Target, an HPt domain-containing protein from Gammaproteobacteria: MSIPTPKDQQTLDQLWQLEAERPGLMKELIRLFVADAPKQTRLIHAAYGRRDPEMVRQSAHFLRSGSLALGLSSLAELSRVIEHLPLDSYGSKESDALVLELRAEVHKVLLVLLKQLKDG

Starting minibinder, 77 residues: DRRELAEQLRHILDYLVSLLARLERRLRRSDDDDDDDDREDLRREAHHVAPLAEELAQKFGDDGRPVRRAIAAARRR

In silico complex, binder last:
């Protein structure tokens, strides 16, 4: 989990305000994200490997949306960058590293979120 | 303050609407395949997402037209 920035802390404050007004909101959002994010990550990986930028864009856009909903700023930024990768960058060392980093970040986030579901 | 809270609520609603739209598209695809487990999972997810999206749009005074449209499309399946 990344060290919170001032902007991340502001987002966390807003999420806690919404949770206070609708108890259980965060647990429901986490459950939806945990159920869907592995599929989106697999779709991105497969589409990137077959050089299908439209599927990469769609799946990364959706992953970004869920990341923003949960205040996962690092994952949202990685998703945004991958969403806009041009086809002619596919296979470069930089783009390959971004896709691997996305997979690693999603895995790390899922472990944290699953623990929050079990503890809550 | 209030703008930041509204922005975060917008992110949440966008995510939920996107989920419903994906569910509608997958449910609208041909039913000729015998993939009943996938369709049942999709319907179950819509049952969880739709009430949450409607509740949030109503409770926080947001324009619920995209949410209601997505729910209606999913129910036709």

The site is largely helical. It combines nonpolar target residues, including L18, L25, L29, L32, F62 and A69, with polar ones such as Q14, E21 and R22. Two binder helices lie against it. All structures are computed, and changes in binding are judged by a predicted interface score rather than by experiment. Mutations always refer to the binder.

## Candidate 1

Q: How does Q8->F + L56->I compare with the start?

A: It scores far below. In helix 1, binder Q8 hydrogen-bonds to the backbone of target L68 and A69. Phenylalanine cannot, which may explain the drop. In helix 2, I56 still touches target L25.

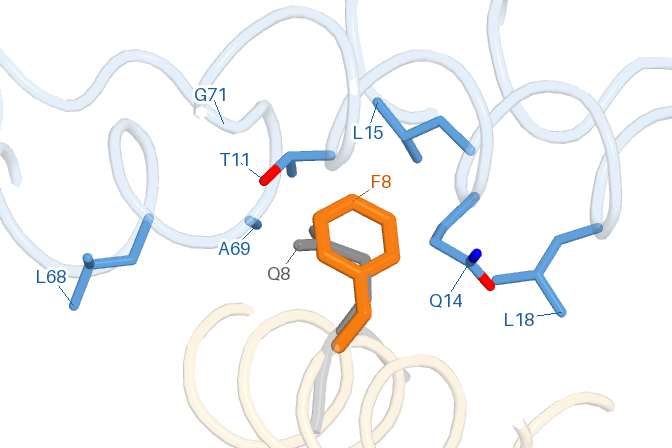
Q8->F near target Q14, L68 and A69, with the old side chain gray, the new one orange and target residues blue. Throughout, dashed lines are the polar contacts of just the one model drawn; the discussion ignores those that don't recur across predictions.

## Candidate 2

Q: What does E4->K + K59->W do?

A: The score is about level, so the start remains the running best. Binder K4 keeps the contact with target Q14. W59 lies against target E21 and R22 without lysine's hydrogen bond to the E21 backbone, suggesting that bond is dispensable.

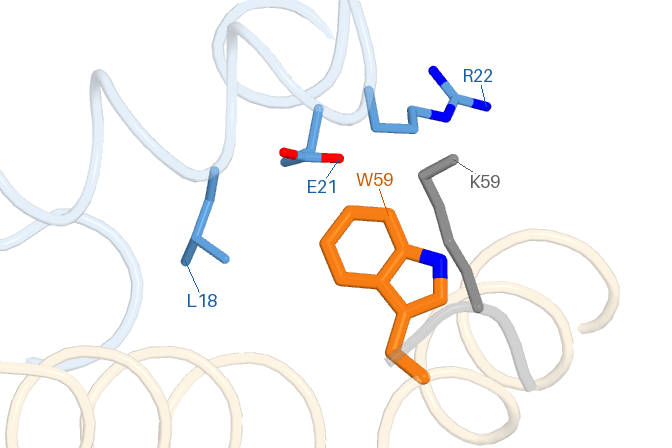
K59->W beside target L18, E21 and R22.

## Candidate 3

Q: How does E4->M + I12->K fare?

A: The modelled interface deteriorates sharply. Binder K12 hydrogen-bonds to the target A69 backbone, Q8 loses its backbone bonds, and M4 only grazes target Q14. Placing a charge against nonpolar target L29 is probably costly.

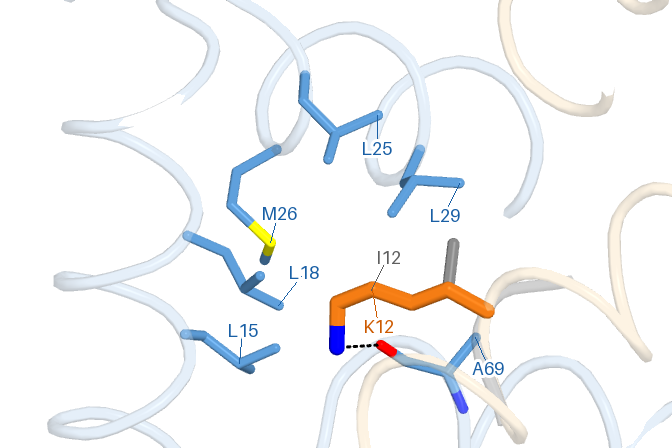
I12->K among target L25, L29 and A69.

## Candidate 4

Q: What follows from Q8->M + L56->F?

A: It is far inferior by the score. Binder M8 still touches target Q14 and L15 but lacks glutamine's hydrogen bonds, while F56 loses target L25. Either loss could contribute.

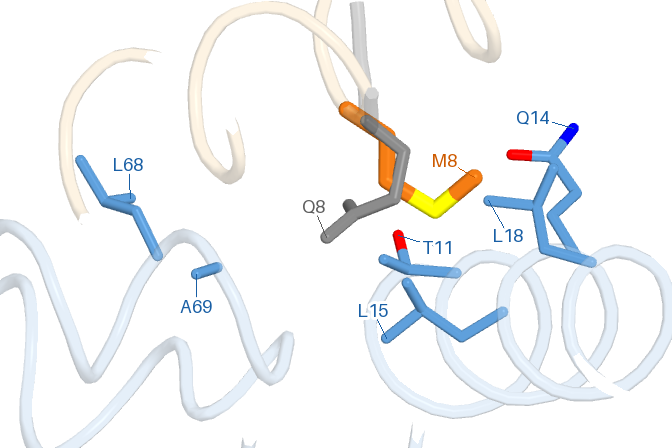
Q8->M near target Q14, L15, L68 and A69.

## Candidate 5

Q: Where does R22->W + K59->P + F60->M rank?

A: It scores below the running best. The old residues reach target F62, E21 and L18, whereas no replacement holds a steady contact. Proline may also disturb helix 2.

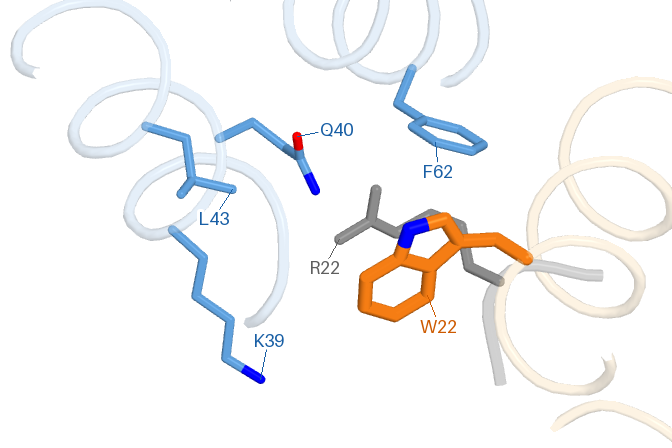
R22->W with target K39, Q40 and F62.

## Candidate 6

Q: What is the effect of H11->F + R26->S?

A: The score hardly moves, and neither mutation is kept. Either ring at binder position 11 rests on target L68. S26 removes a positive charge near target K39, with no evident gain in this pairing.

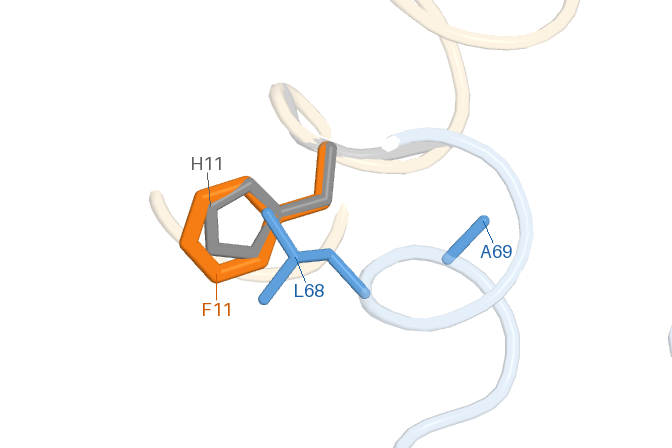
H11->F beside target L68 and A69.

## Candidate 7

Q: How does D1->M + R26->I + L52->P score?

A: Far below the running best, and the binder cannot be placed reliably. Binder L52 originally meets target L25 and E28. Proline there plausibly breaks helix 2, though its effect is not isolated.

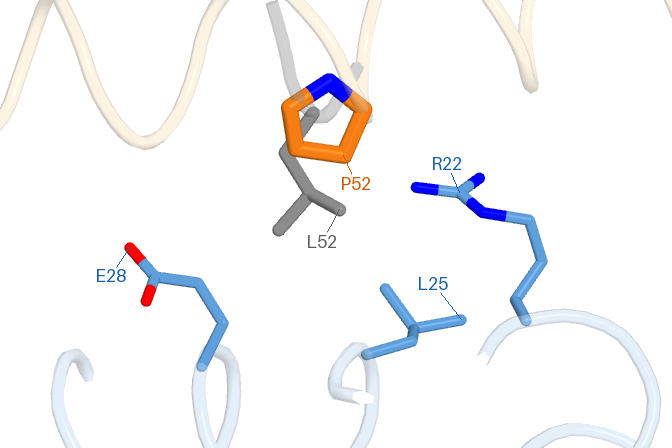
L52->P with target R22, L25 and E28.

## Candidate 8

Q: What happens with D1->S + Y15->F + S18->E?

A: The modelled interface improves, making this the running best. Binder F15 keeps tyrosine's contacts with target F62, S65, G66 and A69 and adds L32 and F33. Shedding the hydroxyl may suit this largely nonpolar patch. Binder position 18 switches from target F62 to H61, and S1 remains peripheral. No single mutation can be credited.

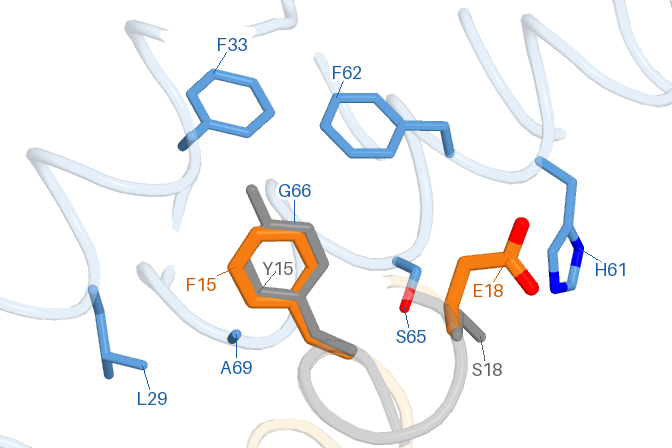
Y15->F + S18->E near target F33, H61 and F62.

## Candidate 9

Q: How does H11->Q + F15->Q + L52->E compare?

A: By the score it is far inferior, with no dependable placement. Glutamine removes the binder's broadly contacting F15 ring, and E52 may repel target E28. Both are plausible causes, but there are no reliable new contacts to check.

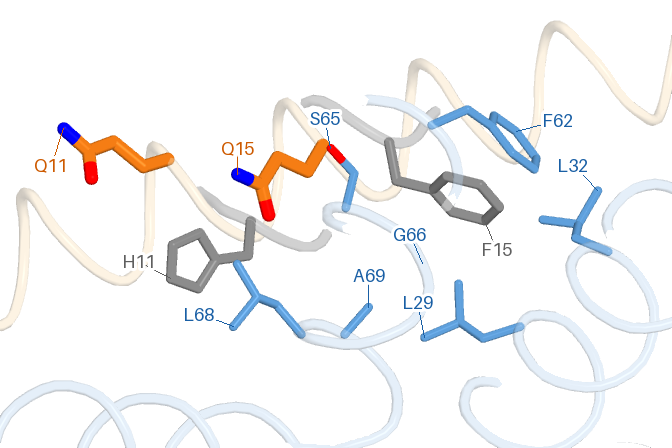
H11->Q + F15->Q with target L32, F62 and L68.

## Candidate 10

Q: What does L5->E + I12->L do?

A: The modelled interface deteriorates greatly. The binder shifts, and its position 5 leaves target Q14, Q17 and L18 for target L12. The binder's new leucine keeps target L29 and A69 and adds M26. Polar contacts form elsewhere but apparently cannot offset the lost packing around target Q14.

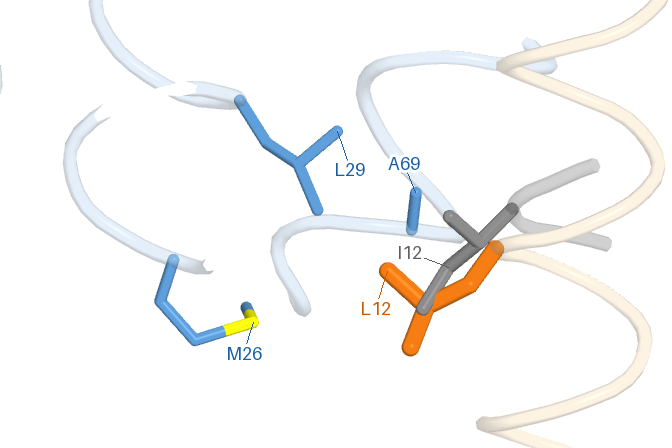
I12->L near target M26, L29 and A69, with the old binder laid onto the new pose.

## Candidate 11

Q: Where does L19->V + G64->S rank?

A: It scores above the running best and replaces it. The smaller V19 keeps target L32 but releases F62, and binder R22 gains a hydrogen bond to target Q40. S64, in a loop, has no steady contact. Packing against target Q10, H61 and L25 fades, so the contacts explain the gain only partly.

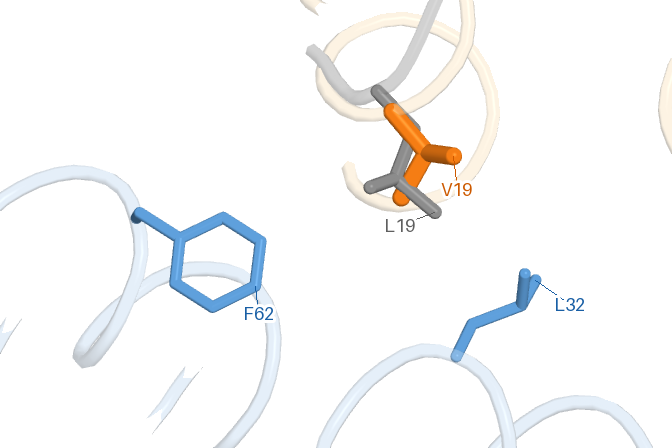
L19->V beside target L32 and F62.

## Candidate 12

Q: What follows from L16->E + R22->M?

A: It falls far below the running best, leaving the binder's position uncertain. Binder L16 previously touches target L29, an unlikely partner for a charged glutamate. Methionine also cannot reproduce binder R22's hydrogen bonds to target Q40 and the Q58 backbone.

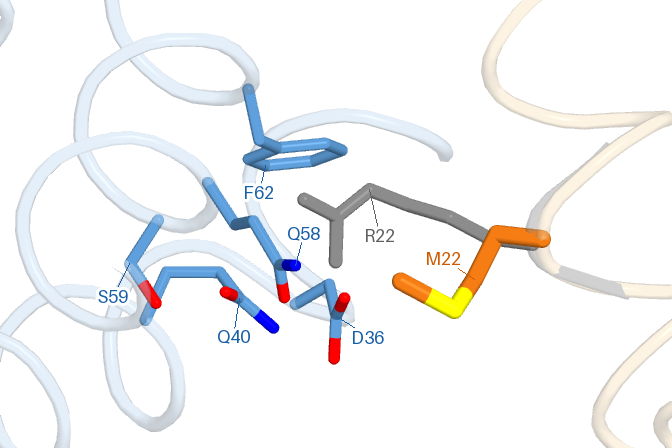
R22->M near target Q40, Q58 and F62, with the variant laid onto the earlier design's pose.

## Candidate 13

Q: How does E7->D + F15->L fare?

A: It is inferior by the score. Leucine at binder position 15 retains target F62, S65, G66 and A69 but misses L32 and F33. Position 7 has no steady contact either way, so the lost ring is the likelier cause.

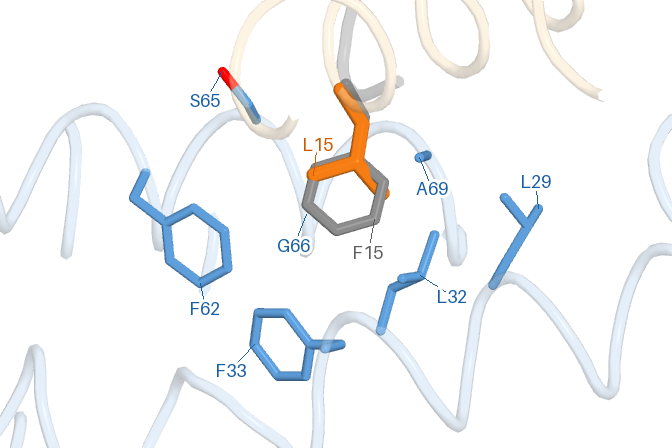
F15->L among target L32, F33 and F62.

## Candidate 14

Q: What is the effect of E18->P + E45->K?

A: The modelled interface deteriorates severely. Binder E45's salt bridge to target R31 and packing against L32 give way to a glancing contact with A35. P18 may distort helix 1, consistent with binder R22 losing target Q58 and F62.

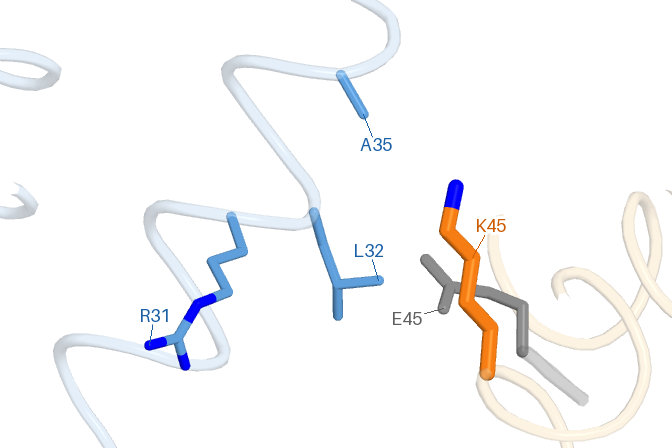
E45->K near target R31, L32 and A35.

## Candidate 15

Q: How does R22->M + E45->N + L56->Y score?

A: About the same, so the running best stands. Binder M22 lies against target D36 and F62 without arginine's hydrogen bonds, N45 loses the salt bridge, and Y56 meets target R22 and L25. New contacts may compensate. The result also points toward L16->E and E18->P as the larger problems in candidates 12 and 14.

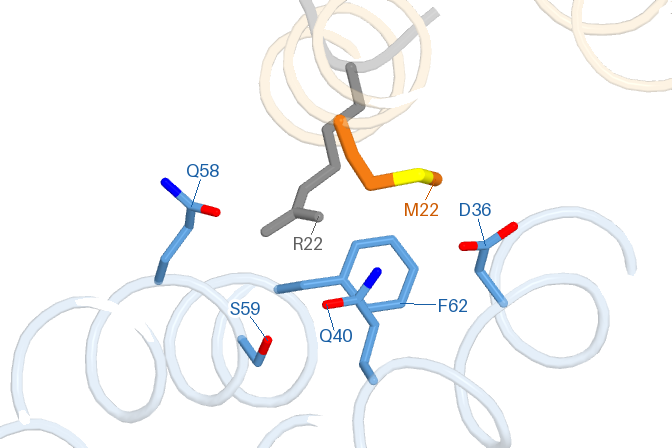
R22->M beside target D36, Q40 and F62.

## Candidate 16

Q: What happens with S1->A + L52->I?

A: The score is essentially unchanged, and neither mutation is kept. Binder I52 preserves the contact with target E28 and adds target R22, while A1 has no steady partner. A similar aliphatic side chain seems acceptable at position 52.

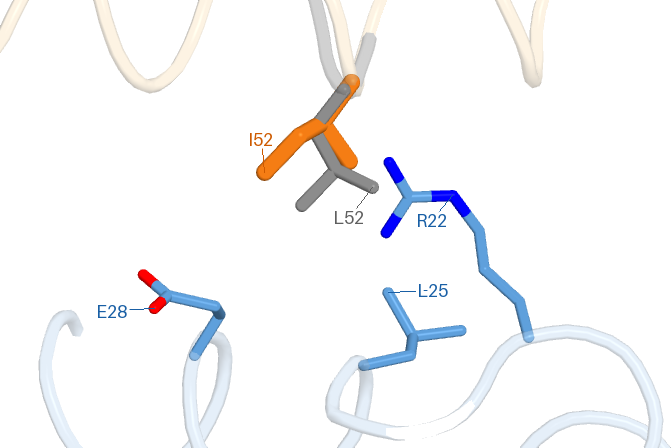
L52->I with target R22, L25 and E28.

## What the target wants

The overall best is candidate 11, carrying D1->S + Y15->F + S18->E + L19->V + G64->S: SRRELAEQLRHILDFLVEVLARLERRLRRSDDDDDDDDREDLRREAHHVAPLAEELAQKFGDDSRPVRRAIAAARRR

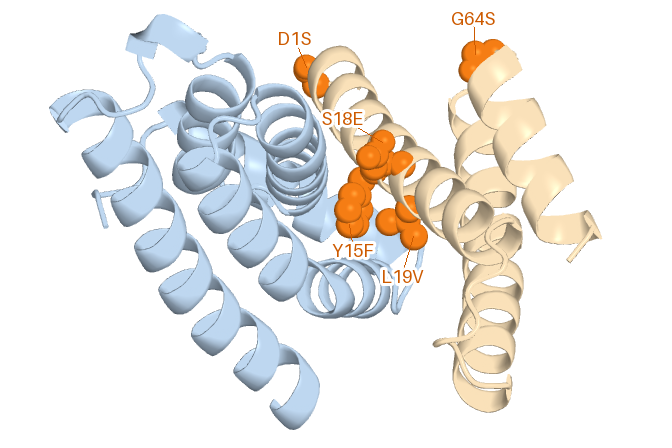
The final complex, with the target pale blue, the binder pale orange and side chains that differ from the start as orange spheres.

This design scores above the start, with a confidently predicted interface carried mainly by helix 1. The predictions favor glutamine at binder position 8, bonding to the backbone of target L68 and A69, and phenylalanine at 15, reaching target L32, F33 and F62. They also favor aliphatic side chains on the same face: binder L5 against target L18, I12 and L16 against target L29, and V19 against target L32.

Helix 2 adds packing through binder V49 and L52, plus salt bridges from E45 and E55 to target R31 and R22. Binder positions 4, 11, 22, 45, 52, 56 and 59 appear to tolerate some substitutions.

The predictions disfavor proline within the helices, charges at binder positions 5, 12 and 16, nonpolar replacements for Q8, and loss of the ring at 15. Because every candidate combines mutations, each of these preferences remains an inference.